The target is muconolactone delta-isomerase from Actinomycetes.

Target sequence: MEFLVRTENLLPPETSDETRERLRAAERERAQQLRAAGTLKRLWRVPGRNATVGLYEAEDPAVLHEALTSLPMWKWMDVRVEALATHPQER

Starting nanobody, numbered sequentially along its chain: EVQLVESGGGLVQPGGSLTLSCAASGFTISDYFMAWYRQAPGKKRELVAGIGFYGALIYMDSVKGRFTISRDNAKNSVYLQMNSLRAEDTAVYYCAASGSGGLRPEYWGQGTLVTVSS

The two are predicted to dock like this:
């Protein structure tokens, strides 16, 4: 199944540059693992927002949830998930 | 006209509780990142708790487990339940709203003073 995942990053503005970079580096490492597993397919930045849109593939919503909660930024993530199916016009 | 009006501040003894309220007008709170900030004397204003656009709750570490942020969309209001208050929680508390992708608030209330003293 494919999922469209919208994320707003709520990391406080007063977070030190050092802490921010450590979290970003850990996030990049975990994201690379998810890409290698085929779970994270594509990621977009939303212009004008501290936000991303991700295309994920997982067997079911529980597998997706495990992937999302494994991200180092999880406690700062405000997330909306939409499950997607192939539209008949795209077949 | 956008307004944020805080209430519920006061003097309380250590270990006590207070509930802060923030009534919003001129916008719909569910479209905004709603947050409580505080500023102690001689300190920078800091984020205490927030409600994300999709409903995620965030807390600074020092208040996690003691403070609870909530919202009532029907009353267009945000609340901060403060329990197990400590002297270091003494500050002016501000309600804030961020409508853009950054967490920098666009709108601020005037603040309500919370004093924790024996």
């Amino acid at each position: 199944m494919e999922f469209l995942v919208r994320t707003e990053n709520l990391l406080p503005p007063e977070t030190s540059d050092e802490t921010r970079e450590r979290l970003r580096a850990a996030e990049r490492e975990r994201a690379q693992q998810l890409r290698a597993a085929g779970t994270l397919k594509r990621l977009w930045r939303v212009p004008g927002r501290n936000a991303t849109v991700g295309l994920y593939e997982a067997e079911d919503p529980a597998v997706l949830h495990e992937a999302l909660t494994s991200l180092p930024m999880w406690k700062w993530m405000d997330v909306r998930v939409e499950a997607l199916a192939t539209h008949p016009q795209e077949r | 006209e956008v307004q944020l009006v805080e209430s519920g501040g006061g003097l309380v003894q250590p270990g006590g509780s207070l509930t802060l309220s923030c009534a919003a007008s001129g916008f719909t709170i569910s479209d905004y990142f709603m947050a409580w900030y505080r500023q102690a004397p001689g300190k920078k204003r800091e984020l205490v708790a927030g409600i994300g656009f999709y409903g995620a709750l965030i807390y600074m570490d020092s208040v996690k487990g003691r403070f609870t942020i909530s919202r009532d969309n029907a009353k267009n209001s945000v609340y901060l339940q403060m329990n197990s208050l400590r002297a270091e929680d003494t500050a002016v508390y501000y309600c804030a709203a961020s409508g853009s992708g950054g967490l920098r608030p666009e709108y601020w209330g005037q603040g309500t003073l919370v004093t924790v003293s024996s």

Every structure here is predicted, and every binding outcome is computed from those structures rather than measured.

## Trial 1

In the binder's CDR2 loop, Tyr54 rests against target Arg6, Glu8, Asp78, Val79 and Arg80, and Ala56 against Asp78. Both make backbone hydrogen bonds to Asp78. What does Y54N+A56K do?

Result: The variant is a far poorer predicted binder, so the starting design remains the parent. The model finds no reliable binding position. Losing the broad aromatic contact may be responsible, but the two edits cannot be separated.

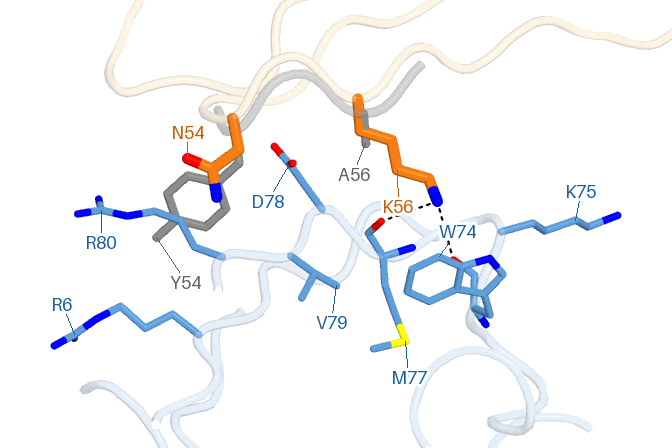
Y54N+A56K near target Arg6, Asp78 and Arg80, with old side chains gray, new ones orange and target residues blue. In every panel, a dashed line is a polar contact in that particular model; the description keeps to bonds found in a majority of the models.

## Trial 2

Y54F+G55V removes the hydroxyl of binder Tyr54 and adds a branched side chain at Gly55, whose backbone bonds to target Asp78. How does the pair fare?

Result: The modelled interaction gets much weaker, with no dependable pose, and the parent stays. Valine may distort a turn suited to glycine, or the hydroxyl may matter.

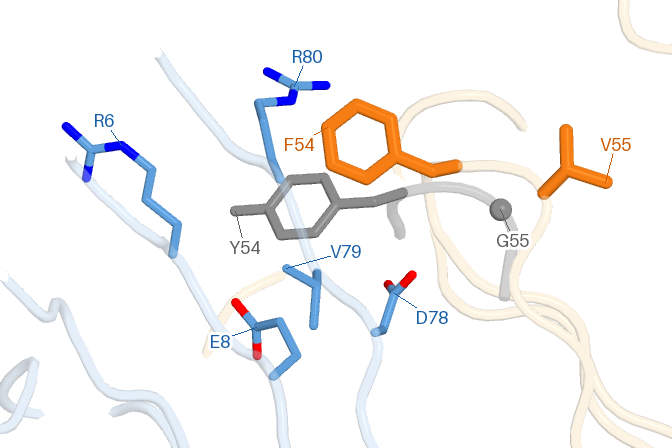
Y54F+G55V overlaid on the parent's pose, beside target Glu8, Asp78 and Arg80.

## Trial 3

Binder Ile58 lies against target Leu10 and Trp76. What happens when it turns polar and Tyr54 loses its hydroxyl, in Y54F+I58Q?

Result: The pair is predicted to be severely damaging and is dropped. No clear interface emerges, though glutamine plausibly suits those hydrophobic neighbors less well than isoleucine does.

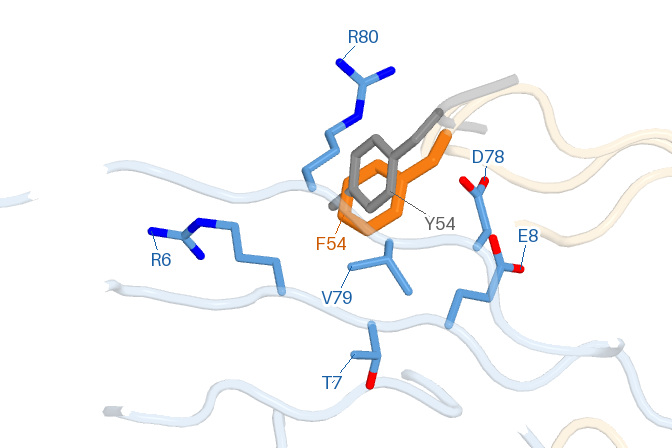
Y54F among target Arg6, Glu8, Asp78 and Arg80.

## Trial 4

A56N puts a short amide in place of the binder methyl group that touches target Asp78. What is its effect alone?

Result: The predicted effect is negative, and alanine stays. The pose becomes uncertain; perhaps asparagine buries a polar group without reaching a hydrogen-bond partner.

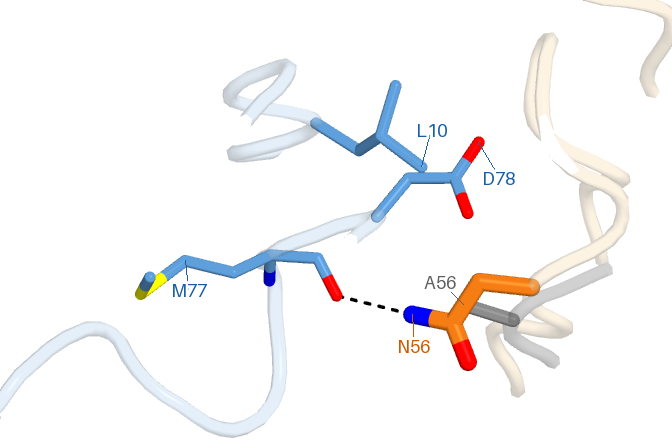
A56N beside target Leu10, Met77 and Asp78.

## Trial 5

Binder Leu103, in CDR3, contacts target Leu10 and Pro13, while binder Tyr54 has target Arg6 and Arg80 among its neighbors. What follows from Y54K+L103Y?

Result: By the model, this variant is much less likely to bind, and it is set aside. Its placement is unresolved, but lysine could be repelled by the arginines, and tyrosine could crowd the leucine's site.

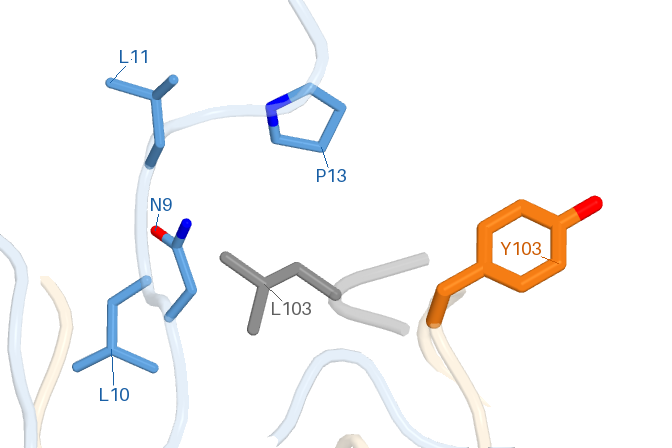
L103Y superimposed on the parent's pose, near target Leu10 and Pro13.

## Trial 6

A56Y+G101H puts rings at binder Ala56, next to target Asp78, and binder Gly101, which only grazes target Gly48. How does the model respond?

Result: Predicted binding weakens sharply, so the parent is kept. Added bulk at either site may be the cause, though there is no trustworthy pose to show it.

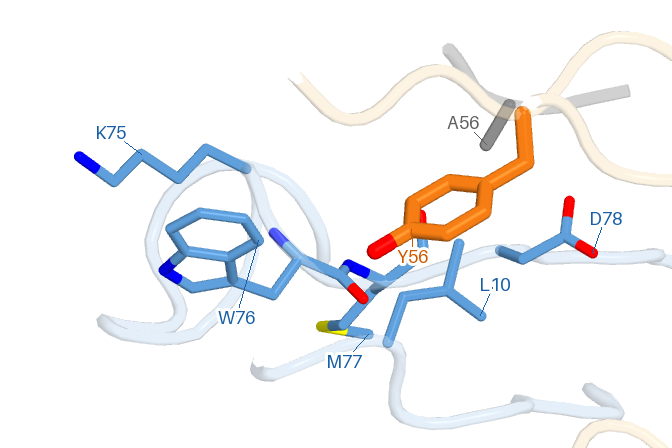
A56Y laid over the parent's pose, by target Lys75, Trp76 and Asp78.

## Trial 7

Binder Gly52 lightly brushes target Leu10 and Asp78, as binder Gly101 does target Gly48. What comes of giving both side chains with G52N+G101R?

Result: The predicted effect is strongly negative, and both glycines stay. The binder has no settled position, possibly because one of these sites needs glycine's small size or flexibility.

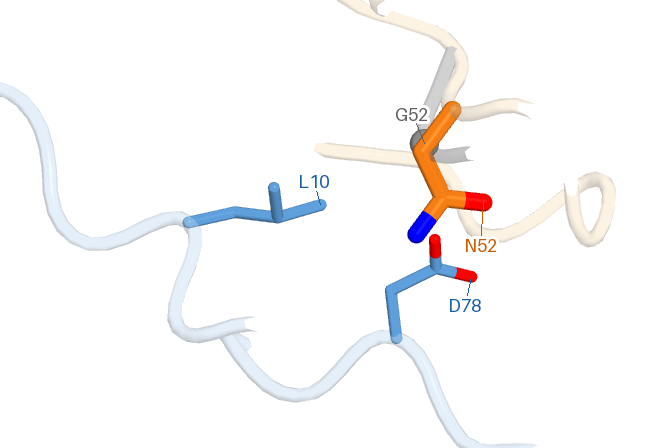
G52N overlaid on the parent's pose, with target Leu10 and Asp78.

## Trial 8

Y54G+A56N strips away the binder ring covering target Asp78 to Arg80 and again replaces binder Ala56 beside Asp78. How does it compare with the parent?

Result: It is a much poorer predicted binder, lacks a reliable pose and is discarded. It falls further than A56N alone, suggesting that the Tyr54 side chain contributes in its own right.

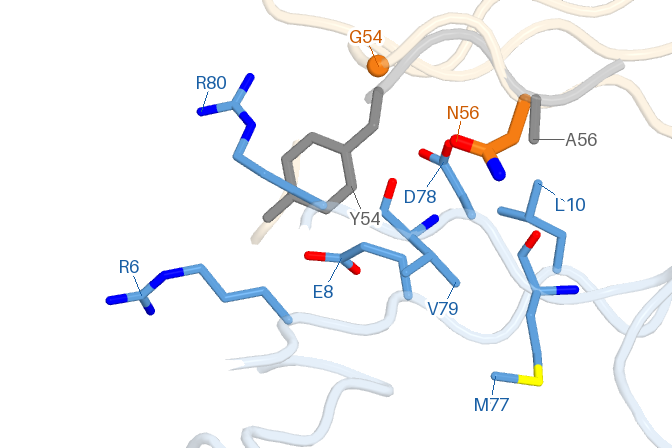
Y54G+A56N placed on the parent's pose, near target Arg6, Asp78 and Arg80.

## Trial 9

Binder Gly55 bonds through its backbone to target Asp78, and binder Gly101 just reaches target Gly48. What does G55S+G101L do?

Result: These edits are predicted to be highly damaging, and neither is retained. No firm contacts explain the loss, but restricted loop geometry would fit the earlier glycine replacements too.

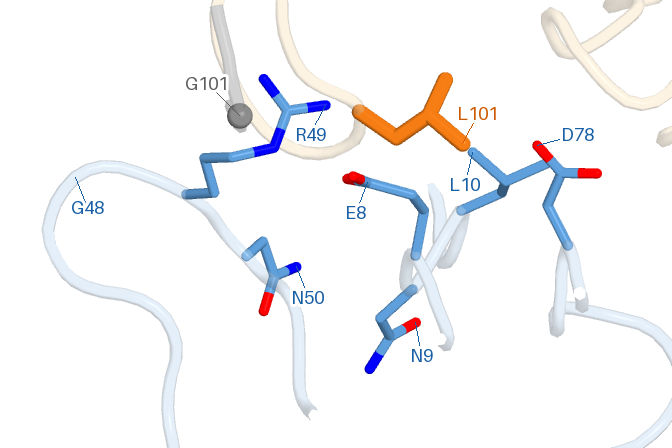
G101L superimposed on the parent's pose, near target Gly48, Arg49 and Asn50.

## Trial 10

Binder Phe53 leans on target Glu8 and, like its neighbor Tyr54, makes a backbone bond to target Asp78. What if both rings go, in F53S+Y54S?

Result: The modelled interaction becomes far weaker, leaving the parent unchanged. The pose is undetermined, and lost packing from one or both rings is a likely reason.

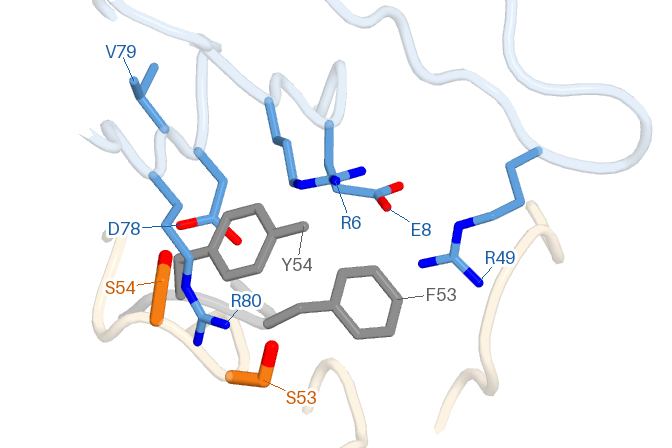
F53S+Y54S laid over the parent's pose, with target Glu8, Asp78 and Arg80.

## Trial 11

Binder Phe33, in CDR1, touches target Leu10, and binder Ala56 sits against target Asp78. F33Y+A56R adds a hydroxyl and a long cationic side chain. What is the outcome?

Result: The variant is a better predicted binder and becomes the parent. Tyr33 keeps the Leu10 contact. Arg56 retains its hold on Asp78, lies along target Trp74 and Lys75, and hydrogen-bonds to the backbones of Trp74, Lys75 and Met77. Binder Lys64 also no longer sits near the like-charged Lys75. Arginine probably reaches carbonyls exposed at the end of the target helix, although its share of the gain is not isolated.

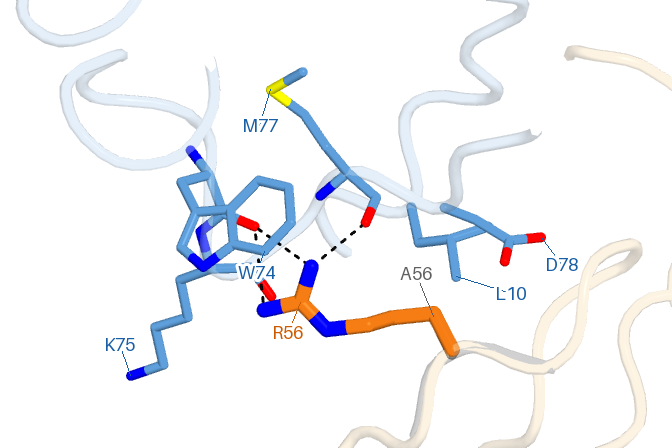
A56R beside target Trp74, Lys75, Met77 and Asp78.

## Trial 12

Binder Arg56 now bonds to that helix end, while binder Gly101 skims target Gly48, Arg49 and Asn50. How does R56V+G101P fare?

Result: Binding is far less likely by the model, which gives no dependable pose, and the parent stands. Valine cannot make arginine's side-chain hydrogen bonds, and proline may constrain CDR3; either could account for the loss.

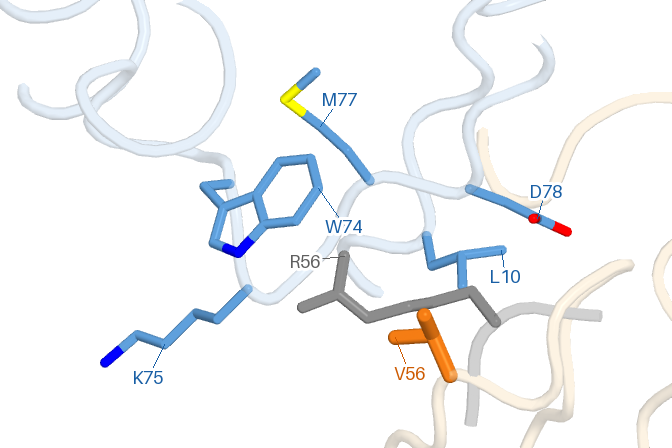
R56V near target Trp74, Lys75 and Met77.

## Trial 13

In this parent, binder Phe53 packs against target Glu8 and Leu10, and binder Leu103 has only glancing contact with target Asn9, Leu11 and Pro13. What does shrinking both with F53S+L103V do?

Result: The pair is predicted to be advantageous and is carried forward. Ser53 keeps only the backbone bond to target Asp78, while Val103 settles against Leu10 and Pro13. Binder Arg56 gains contact with Leu10 but loses its bond to target Lys75. A closer CDR3 fit may explain the gain. Serine's acceptance here also hints that Y54S was the costlier edit in trial 10.

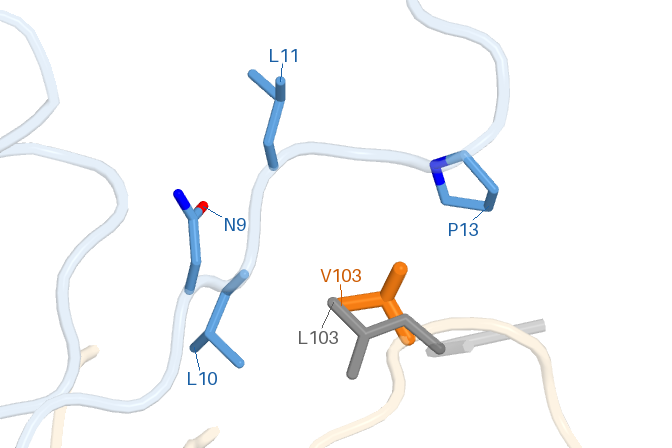
L103V with target Asn9, Leu10, Leu11 and Pro13.

## Trial 14

Binder Tyr54 still spans target Arg6, Glu8 and Asp78 to Arg80, and binder Gly101 grazes target Glu8, Asn9, Arg49 and Asn50. What happens with Y54G+G101R?

Result: The predicted effect is large and negative, so neither edit is kept. The pose is unclear, but as before, the missing ring or a crowded position 101 may be to blame.

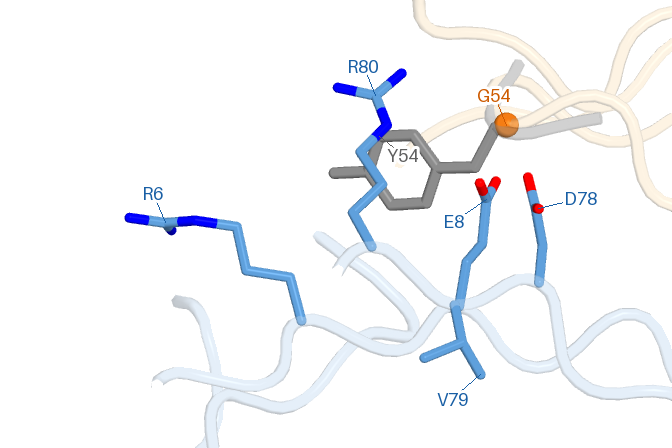
Y54G beside target Arg6, Glu8, Asp78 and Arg80.

## Trial 15

Binder Pro105, in CDR3, makes no consistent contact with the target. What is the effect of P105L?

Result: The modelled interaction gets stronger, making this the new parent. Leu105 rests on target Pro13. Binder framework residue Tyr37 now touches and hydrogen-bonds to target Glu14, and binder Gly99 gains a backbone bond to target Arg49. Meanwhile, binder Tyr54 loses its packing with target Glu8, as does binder Val103 with target Leu10 and Pro13. Leucine seems to supply a hydrophobic contact while letting the loop resettle.

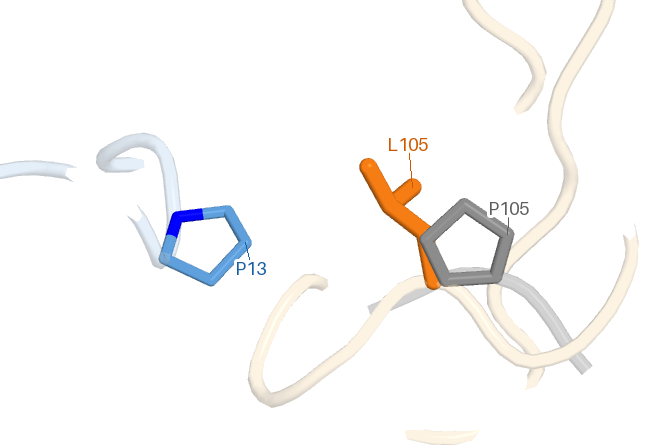
P105L next to target Pro13.

## Trial 16

Binder Arg56 contacts target Trp74, Met77 and Asp78, hydrogen-bonding to the backbones of the first two. How does the shorter side chain of R56H compare?

Result: It makes a poorer predicted binder, and arginine stays. His56 bonds to the backbones of target Lys75 and Met77 and keeps the Asp78 contacts, but loses Trp74. This suggests that arginine's reach, and perhaps its charge, matters.

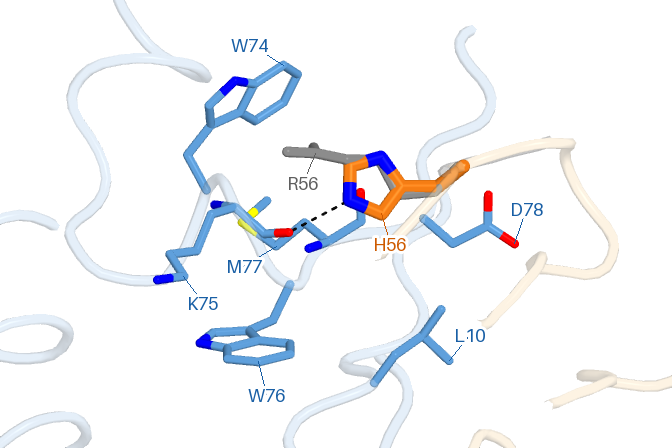
R56H among target Trp74, Lys75, Met77 and Asp78.

## Trial 17

Binder Ser53 offers only a backbone bond to target Asp78, and binder Val103 now lies against target Asn50. What does S53R+V103S do?

Result: The variant is more likely to bind, by the model, and both edits are kept. Arg53 preserves the backbone bond, packs against target Glu8 and forms a salt bridge with it, while Ser103 merely brushes target Pro13 and Asn50. The salt bridge plausibly outweighs Arg53's closeness to the positive target Arg49, though neither edit is tested alone.

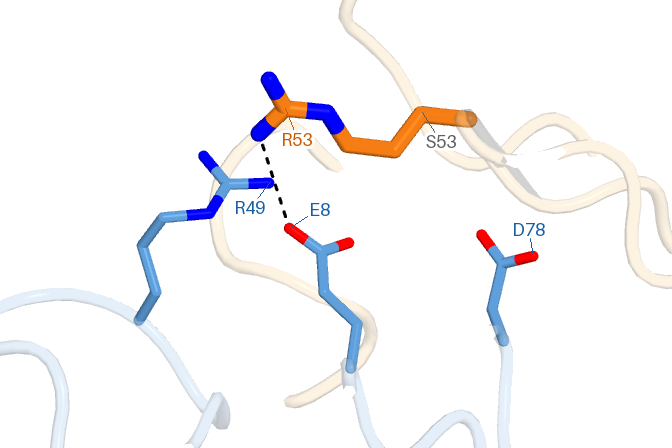
S53R with target Glu8, Arg49 and Asp78.

## The final design

The best design overall carries F33Y+F53R+A56R+L103S+P105L and is a far better predicted binder than the start.

Final sequence: EVQLVESGGGLVQPGGSLTLSCAASGFTISDYYMAWYRQAPGKKRELVAGIGRYGRLIYMDSVKGRFTISRDNAKNSVYLQMNSLRAEDTAVYYCAASGSGGSRLEYWGQGTLVTVSS

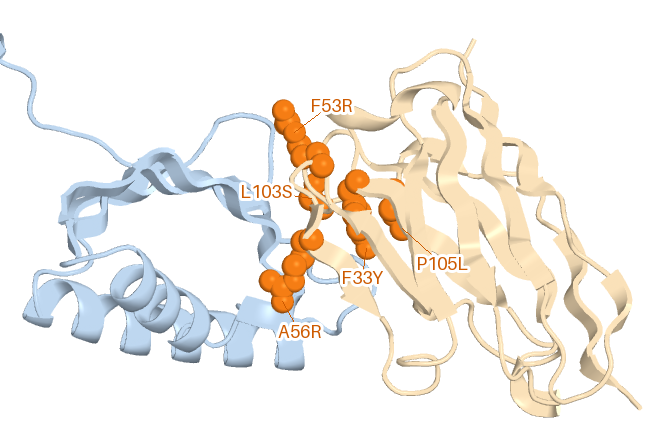
The whole final complex, with the target pale blue, the binder pale orange and side chains that differ from the start as orange spheres.

## What this target wants

The predictions favor a CDR2 whose residues 53 to 56 make backbone hydrogen bonds to target Asp78. Within that stretch, they favor arginine at 53 to pair with target Glu8, tyrosine at 54 to cover the strand surface around target Arg6 and Arg80, and glycine at 55. At 56 they prefer arginine, a long hydrogen-bond donor that reaches the backbone of target Trp74, Lys75 and Met77.

Around this core, the favored design covers hydrophobic patches: binder Tyr33 and Ile58 meet target Leu10, Ile58 also meets target Trp76, and binder Leu105 meets target Pro13. Binder Tyr37, Gly99 and Ser100 add hydrogen bonds to target Glu14, Arg49 and Asn50, respectively, and position 103 can be small.

The predictions disfavor asparagine or histidine at binder position 56. They also argue against replacing binder Tyr54, Ile58 or the glycines at 52, 55 and 101, although those positions are only ever changed alongside another edit.